# Fitting an antibody to a rhodanese-related sulfurtransferase

Let's begin with the surface our antibody covers. It is mostly helical, with loops at its edges, and it mixes hydrophobic side chains with charged and polar ones. It belongs to a rhodanese-related sulfurtransferase from an unclassified Hydrogenobaculum.

Here is the target, which may be one domain of the protein: MLKHTKTLLDVRMDKKEFDVDKVMDMFCCKEYIYIPFDEIVDNENLEYMLDKSKEYFVVCNSGNKSKYVVDMLNSLGFKAFNIEGGLKGLLEDDKLNVS

And here is the starting antibody Fv: VH: DVQLQESGPSLVKPSQTLSLTCSVTGDWENPPTLSWIRKFPGNRLEYMGFVFKRGFAIYNPSLKSRISITRDTSKNQYYLDLNSVTTEDTATYYCANADPTYWGQGTLVTVSA VL: DIVLTQSPATLSVTPGNSVSLSCRASQSAGYYVHWYQQKSHESPRLLIKYAHDLQSGIPSRFSGSGSGTDFTLSINSVETEDFGMYFCQQTEDIPTTFGGGTKLEIK

The predicted pose of the binder on its target:
């Protein structure tokens, strides 16, 4: 599908390094955007910062904060999807394989 | 300075809905993201949920089937509804901003037959 | 949920002595632990934010330390107005949670 861009939206409060390219490949994302949870949930200009034609795959450490961001974005007319289990869930299997 | 004041009934019967209002006054330039927190007998605090400036609410999963937090921006008022209460919901209920740095004085709600 | 365990439950101290209050998280909370004081018949008062940041108007005898799973609130030379309940709170994950509290009382 070449009709819309898939974007990885990272909403962690403390941005530690992780294998961005691996996670983007898992969800076929072409862009990575970082907006901390506290900056996104109270942002009155959100419709100008984000693009409703894109699909947003939202990630945090555990999947809990990102779930709320997804619900909020979808209520505003965006196309958002939660990465269940967050980075911890995604990278736990990779940890076992990378050792 | 922001002032927060809880209001509502002090006695609610089991199985009924507990309904509280938080009124926000002072020189707060934007309505705050507002939270509800309760303190049980024995001094245990529980974060119940909050509503963002845009009206979206986040709830403690332990309460999610029973709780509703809403607001009326024209009145600078925030509302807590807790359905199907039991005596275990007896607590002092506070409204507070999101941090929270500003707390209301709290209102004791007793659930008793 | 991140469970916060505060110890001791009650701490008796003679004014002038120093104390340390413990808050342990069931999983890492980073630096997103905050400390509150609540005196009888009052609302909680924020003392320390982000584990270490002393809030404006809080006496310098209060300090916080720690990160990850182990956090400490220290009160150097306890004064009579310091007696009451102390709570830690984590905001790393949702739902935000509080510790069970430590009661600081006169010995």
């Amino acid at each position: 599908m070449l009709k819309h861009t898939k974007t990885l939206l990272d909403v962690r409060m403390d941005k530690k390094e992780f294998d961005v390219d691996k996670v983007m490949d898992m969800f076929c994302c072409k862009e990575y955007i970082y907006i901390p949870f506290d900056e996104i949930v109270d942002n009155e200009n959100l419709e100008y910062m984000l693009d409703k034609s894109k699909e947003y795959f939202v990630v945090c450490n555990s999947g809990n904060k990102s779930k709320y961001v997804v619900d909020m974005l979808n209520s505003l007319g965006f196309k958002a999807f939660n990465i269940e289990g967050g980075l911890k869930g995604l990278l736990e299997d990779d940890k076992l394989n990378v050792s | 300075d922001v002032q927060l004041q809880e209001s509502g009934p002090s006695l609610v019967k089991p199985s009924q809905t507990l309904s509280l209002t938080c009124s926000v006054t002072g020189d707060w330039e934007n309505p705050p993201t507002l939270s509800w927190i309760r303190k049980f007998p024995g001094n245990r605090l529980e974060y119940m949920g909050f509503v963002f400036k845009r009206g979206f609410a986040i709830y403690n999963p332990s309460l999610k089937s029973r709780i509703s937090i809403t607001r009326d921006t024209s009145k600078n008022q925030y509302y807590l509804d807790l359905n199907s209460v039991t005596t275990e919901d007896t607590a002092t209920y506070y409204c507070a901003n999101a941090d929270p740095t500003y707390w209301g004085q709290g209102t004791l709600v007793t659930v008793s037959a | 949920d991140i469970v916060l365990t505060q110890s001791p439950a009650t701490l008796s101290v003679t004014p002038g002595n120093s104390v340390s209050l413990s808050c342990r998280a069931s999983q890492s909370a980073g630096y997103y632990v905050h400390w509150y004081q609540q005196k009888s018949h009052e609302s909680p008062r924020l003392l320390i934010k982000y584990a270490h940041d002393l809030q404006s108007g809080i006496p310098s005898r209060f300090s916080g330390s720690g990160s990850g799973t182990d956090f400490t609130l220290s009160i150097n030379s306890v004064e009579t107005e310091d007696f009451g309940m102390y709570f830690c709170q984590q905001t790393e994950d949702i739902p935000t949670t509080f510790g069970g509290g430590t009661k600081l009382e006169i010995k």

Every structure here is a model, and every verdict on binding is a prediction drawn from that modelled interface, with nothing measured. Antibody residues carry HC or LC, for heavy or light chain, and all others are the target's. Numbering runs sequentially along each chain. Each candidate is built on, and compared with, the best design so far, which I'll call the template.

## The light-chain edge and CDR-H2

We start with LC Y32F, in CDR-L1, and predicted affinity increases. The starting antibody has no reliable docked position, so we have no earlier contacts to compare. Now the phenylalanine lies against the target's loop residues M13 and D14. Perhaps a ring without a hydroxyl settles more easily beside methionine. This becomes the template.

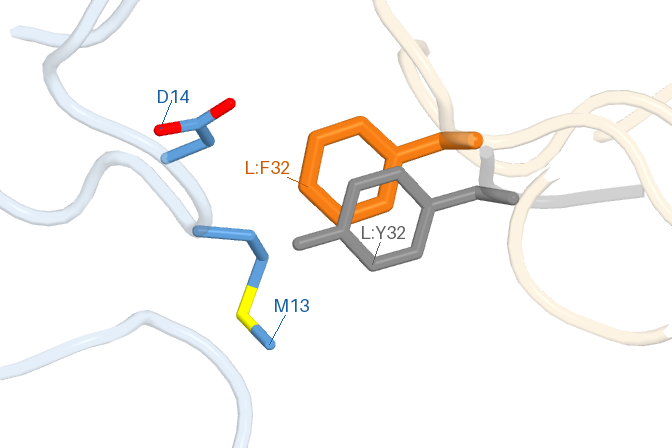
LC Y32F beside M13 and D14, with the old side chain gray, the new one orange and target residues blue, as in all the close-ups. Here and below, any dashes link polar atoms that lie close in one sampled model; only those that persist from model to model count as bonds in the text.

Next comes HC R54N, in CDR-H2. Again, predicted affinity increases. The arginine had a salt bridge to E47, hydrogen bonds to the backbone of N43 and E44, and packing against E44 and L76, whereas asparagine only grazes this area. But HC T33, giving up a hydrogen bond to D42, now meets V41, as does HC F50, and HC F52 reaches M72. Removing the long side chain may let its neighbors seat better, and we keep the change.

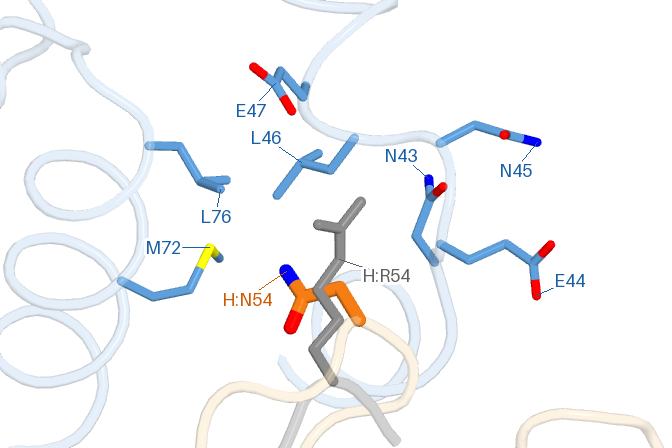
HC R54N near target residues N43, E44, E47 and L76.

With HC F50M/F52Y and LC S28A/Y31L together, predicted affinity decreases. Both phenylalanines rested on F37 and V41, and HC F52 on M72 too. The methionine makes no lasting contact, and the tyrosine retains only V41. The light-chain positions let go of K88 and D14, while HC K53 loses its backbone hydrogen bond with V41. I suspect the thinner hydrophobic packing, though we can't separate the changes. The template stays.

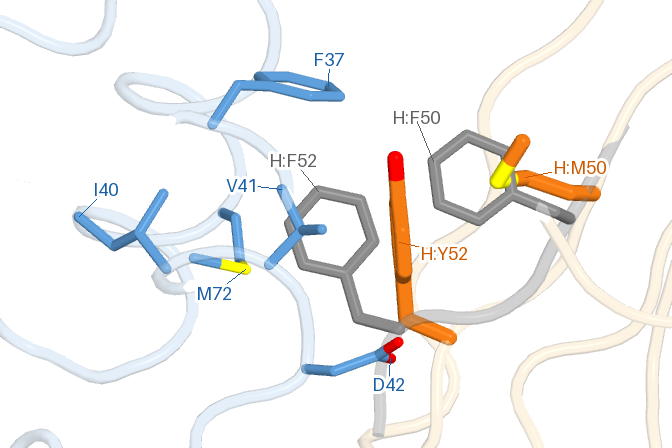
HC F52Y and HC F50M, with the target's F37, V41 and M72.

Now take HC P32F/N54L/A98Y, for which predicted affinity increases. In CDR-H3, the alanine had no steady contact, but HC Y98 reaches F37, D38 and V41 and hydrogen-bonds to D38. Tyrosine suits such a spot, offering a ring to the hydrophobic residues and a polar group to the acid. HC L54 also settles against E44, while HC position 32 stays off the target. We can't assign individual credit, and all three changes go forward.

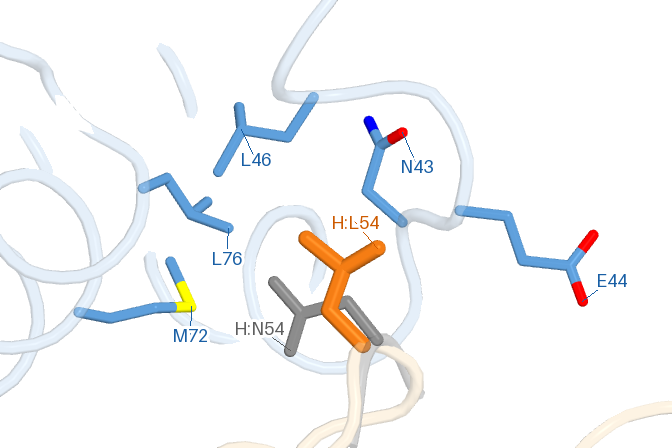
HC N54L among target residues N43, E44, L46 and L76.

## Around D14 and the helical face

What about LC Y31R? Predicted affinity is essentially unchanged. The tyrosine leaned on D14, and arginine forms a salt bridge with it instead. At the edge of an interface, such a pair may only repay the cost of taking its charges out of water. We keep the tyrosine.

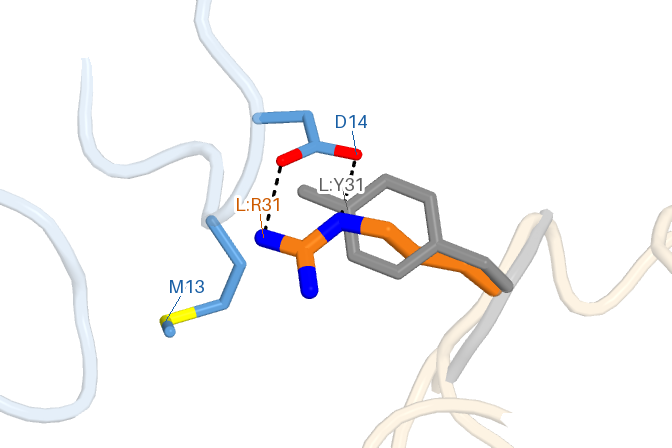
LC Y31R next to the target's M13 and D14.

The candidate HC P31Y/I58F with LC D93I/I94V brings a large decrease in predicted affinity. HC position 31 loses E44, while HC position 58 stays on Y68. In CDR-L3, LC I93 still touches N64 but lacks the aspartate's hydrogen bonds to S62 and N64. LC V94 keeps Y68 and gains a backbone hydrogen bond to N64, yet no longer reaches F37 or K65. Packing by HC T33 and HC F50 also erodes. Any of these could contribute, and we discard the set.

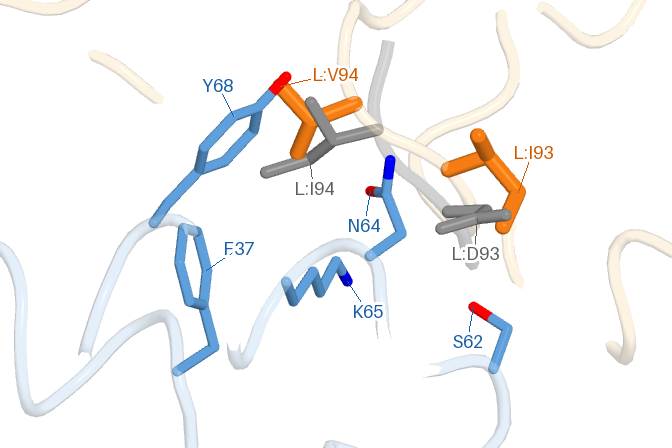
LC I94V and LC D93I, with target residues F37, S62, N64, K65 and Y68.

On to HC F56G, where predicted affinity decreases sharply. The ring covered D71 and M72, and glycine covers nothing. New contacts from HC F52 to Y68 and HC L54 to L76 evidently don't compensate. Aromatic rings pack well on methionine, and glycine may also loosen CDR-H2. The phenylalanine stays.

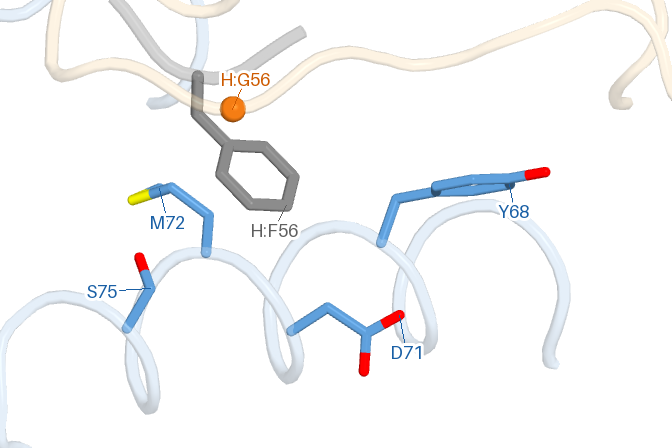
HC F56G opposite the target's Y68, D71, M72 and S75.

LC Y31F leaves predicted affinity about where it was. The contact with D14 disappears, and nothing replaces it. Since tyrosine, arginine and phenylalanine all fare alike, this position seems to contribute little, and the template stands.

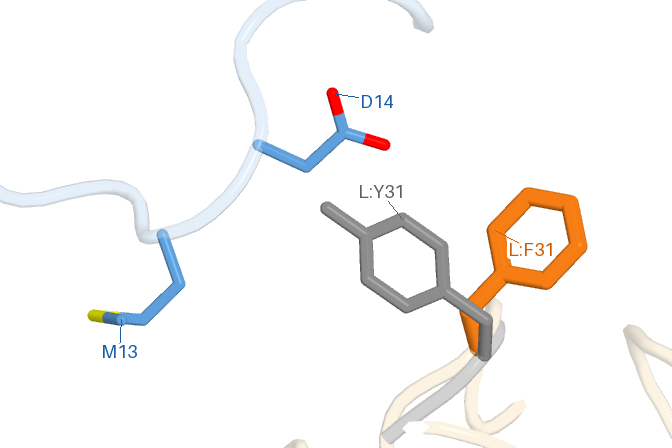
LC Y31F alongside target residues M13 and D14.

## V41 and its neighbors

Consider HC K53H. Here predicted affinity decreases steeply. The lysine lay along D42 and E44, with its backbone hydrogen-bonded to that of V41. Histidine still touches D42 and bonds to the V41 backbone, but the backbone-to-backbone pairing and the E44 contact are gone. HC T33 and HC F50 come off V41 as well. A flexible, positive side chain plausibly fits this acidic stretch better than a ring, so we retain lysine.

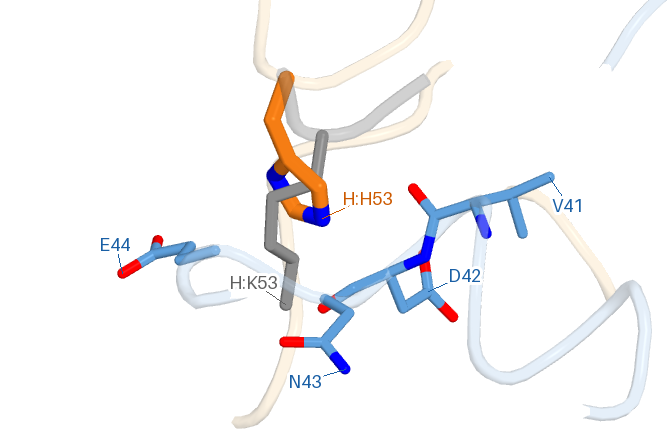
HC K53H with the target's V41, D42, N43 and E44.

Next door, HC F52L makes no real difference to predicted affinity. Phenylalanine touched F37, I40, V41 and M72, and leucine keeps just I40 and V41. Apparently the ring's extra reach is dispensable. The template remains as it is.

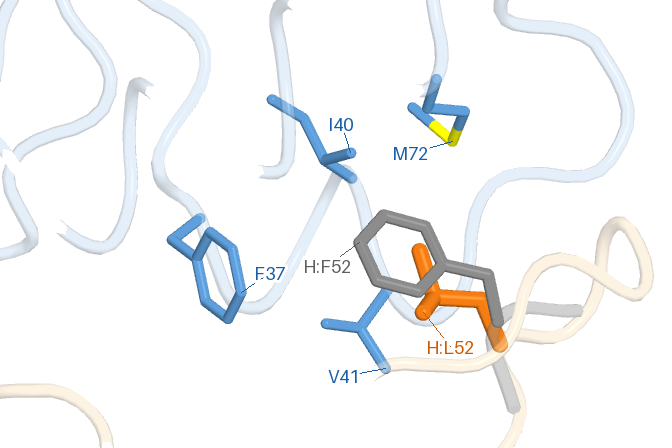
HC F52L facing target residues F37, I40, V41 and M72.

## CDR-L3 and the acidic patches

Now we try LC D93I alone, and predicted affinity increases. Hydrogen bonds to S62 and N64 go, while packing on N64 remains. LC I94 gains a backbone hydrogen bond to N64, HC K53 reaches N43 and HC F56 reaches S75, although LC E92 loses its bonds to N61 and K65, and LC F32 leaves D14. The aspartate may have cost more to pull out of water than its bonds returned. We adopt a change that we first met in a losing group.

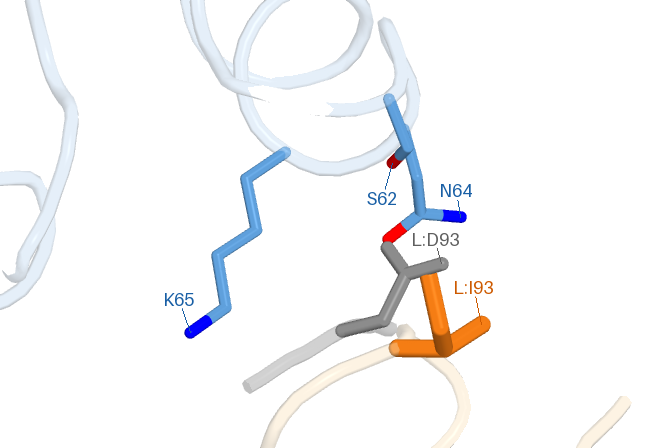
LC D93I beside the target's S62, N64 and K65.

For HC P31Y/F52T/D99Y with LC T91S, predicted affinity increases. HC D99 sat close to D38, acid against acid, and tyrosine now packs on that residue. Relief of repulsion is an attractive explanation, though no candidate tests it alone. HC T52 holds V41 and M72 while releasing F37 and I40. LC S91 preserves the backbone hydrogen bond to K65, and HC Y31 gives up a faint touch on E44. This is our new template.

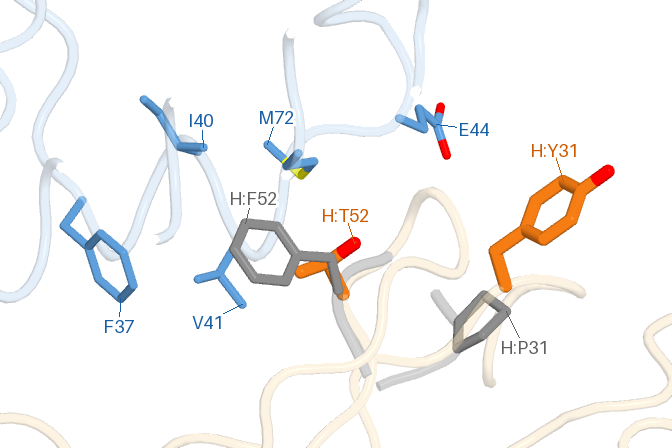
HC F52T and HC P31Y, with target residues F37, V41, E44 and M72.

With HC L54S, predicted affinity holds roughly steady. Leucine rested on E44 and L46, whereas serine just brushes N43, E44 and M72. That packing therefore seems worth little, and the earlier gain here may have come mainly from removing arginine. Leucine stays.

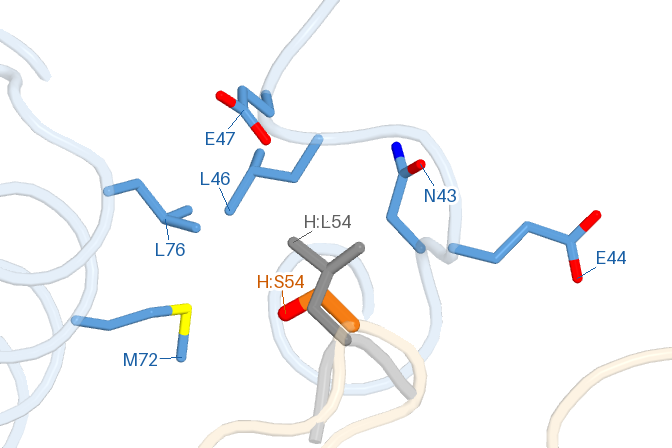
HC L54S near the target's N43, E44, L46 and M72.

HC E29D, in CDR-H1, gives much the same predicted affinity too. Both acids sit near E44, so shortening the side chain leaves the like charges together. We don't carry it forward.

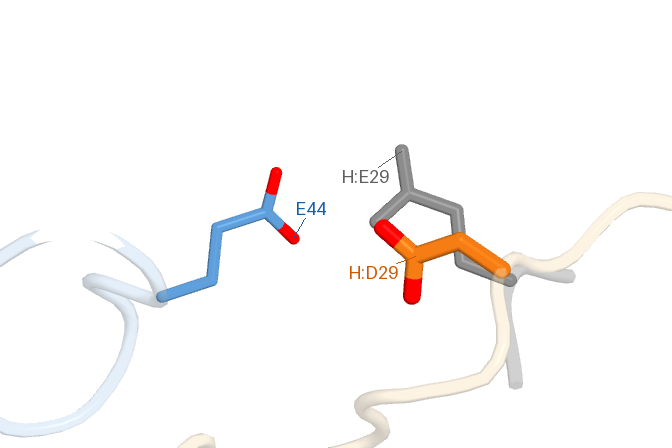
HC E29D and target residue E44.

## Around D38 and D42

Let's turn to HC T33Y. The result is a large decrease in predicted affinity. Threonine nestled against V41 and D42, and tyrosine keeps only D42. HC F50 slips off V41, HC T52 leaves M72, and HC K53 loses its backbone pairing with V41, with a new hydrogen bond from HC Y99 to D38 in return. The ring probably pries apart a close fit, so we keep threonine.

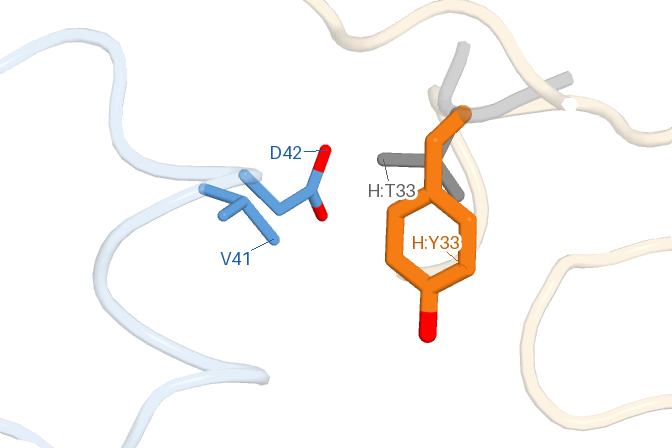
HC T33Y against the target's V41 and D42.

Under HC T33I/Y59P/Y98F/Y99H, predicted affinity decreases heavily. The antibody shifts on the target, and HC I33 meets D38 instead of V41 and D42. HC F98 touches F37 and D38 but loses V41 and the hydrogen bond to D38. HC H99 only skims M13 and D38, and HC P59 drops a slight contact with Y68. CDR-H2 moves toward D42, losing its backbone pairing with V41. We can't single out a cause, and we take none of these changes.

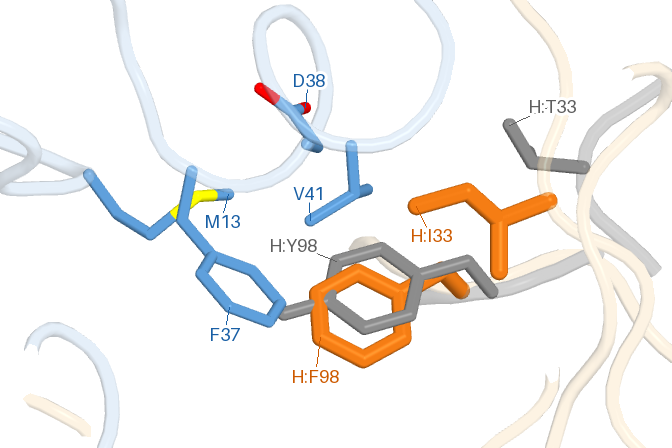
HC Y98F and HC T33I near M13, F37, D38 and V41, with the old binder laid onto the new pose.

In CDR-L2, LC Y50L leaves predicted affinity about level. The tyrosine hardly reached M13 and D38, and leucine has no lasting contact, so there seems little to lose. LC Y31 picks up packing and a hydrogen bond with D14, to no evident benefit. The template is unchanged.

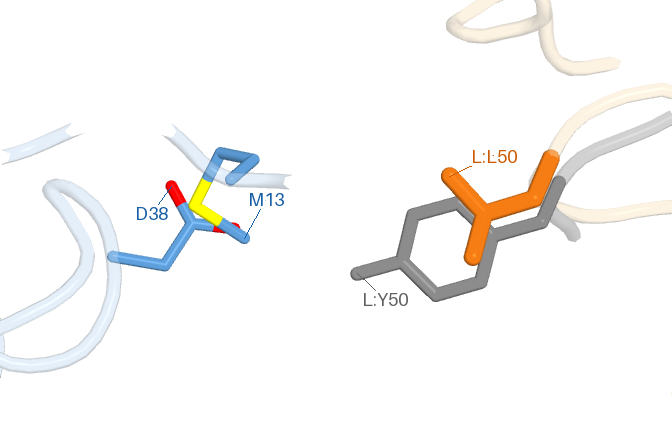
LC Y50L with target residues M13 and D38.

Then we have HC K53T with LC V33L/I94V/T96P, and predicted affinity decreases. Threonine preserves the backbone pairing with V41 and adds another hydrogen bond there, but gives up the lysine's salt bridge to D42 and its contact with N43. LC V94 again falls short of F37. LC positions 33 and 96 have no steady target contact before or after. The lost charge and reach are plausible causes, neither isolated here, and the template stays.

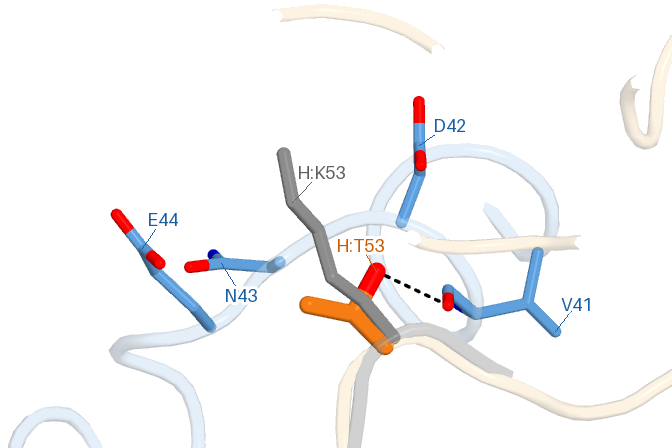
HC K53T alongside the target's V41, D42, N43 and E44.

## The whole interface

The best design is the template we reached with HC P31Y/F52T/D99Y and LC T91S. It also carries HC P32F/R54L/A98Y and LC Y32F/D93I. Its predicted affinity is far above that of the start, and its interface is modelled with confidence.

Here is its sequence: VH: DVQLQESGPSLVKPSQTLSLTCSVTGDWENYFTLSWIRKFPGNRLEYMGFVTKLGFAIYNPSLKSRISITRDTSKNQYYLDLNSVTTEDTATYYCANYYPTYWGQGTLVTVSA VL: DIVLTQSPATLSVTPGNSVSLSCRASQSAGYFVHWYQQKSHESPRLLIKYAHDLQSGIPSRFSGSGSGTDFTLSINSVETEDFGMYFCQQSEIIPTTFGGGTKLEIK

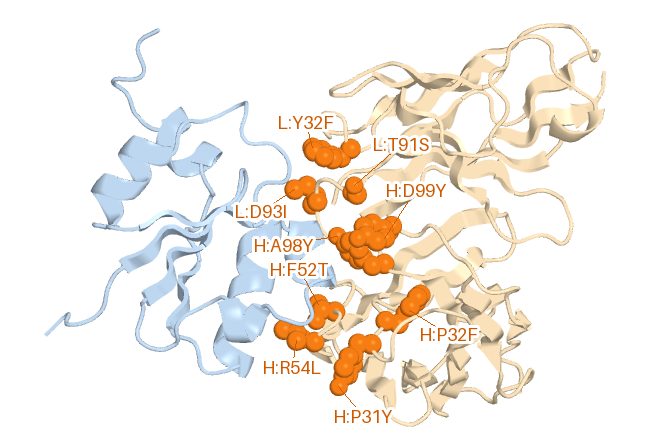
The final complex, with the target pale blue, the binder pale orange and side chains that differ from the start as orange spheres.

So what does this target want? The predictions favor a close fit around V41, with a small threonine at HC 33, phenylalanine at HC 50, and lysine at HC 53 pairing with the V41 backbone and the charge of D42. They favor an aromatic ring at HC 56 over D71 and M72. Toward D38, they favor tyrosines at HC 98 and 99, though both arrived alongside other changes.

On the light chain, the models prefer phenylalanine at LC 32 against M13 and isoleucine at LC 93 against N64. Isoleucine at LC 94 spans F37, K65 and Y68, and valine there appears only in losing groups. There is more freedom at HC 52, LC 31 and LC 50, and at HC 54 once arginine is gone.

The predictions argue against bulk at HC 33, replacing the lysine at HC 53, stripping the ring from HC 56, and probably placing an acid beside D38. In these models, an extra polar contact at the edge buys little, and several of the largest losses come with a loosened hold on V41.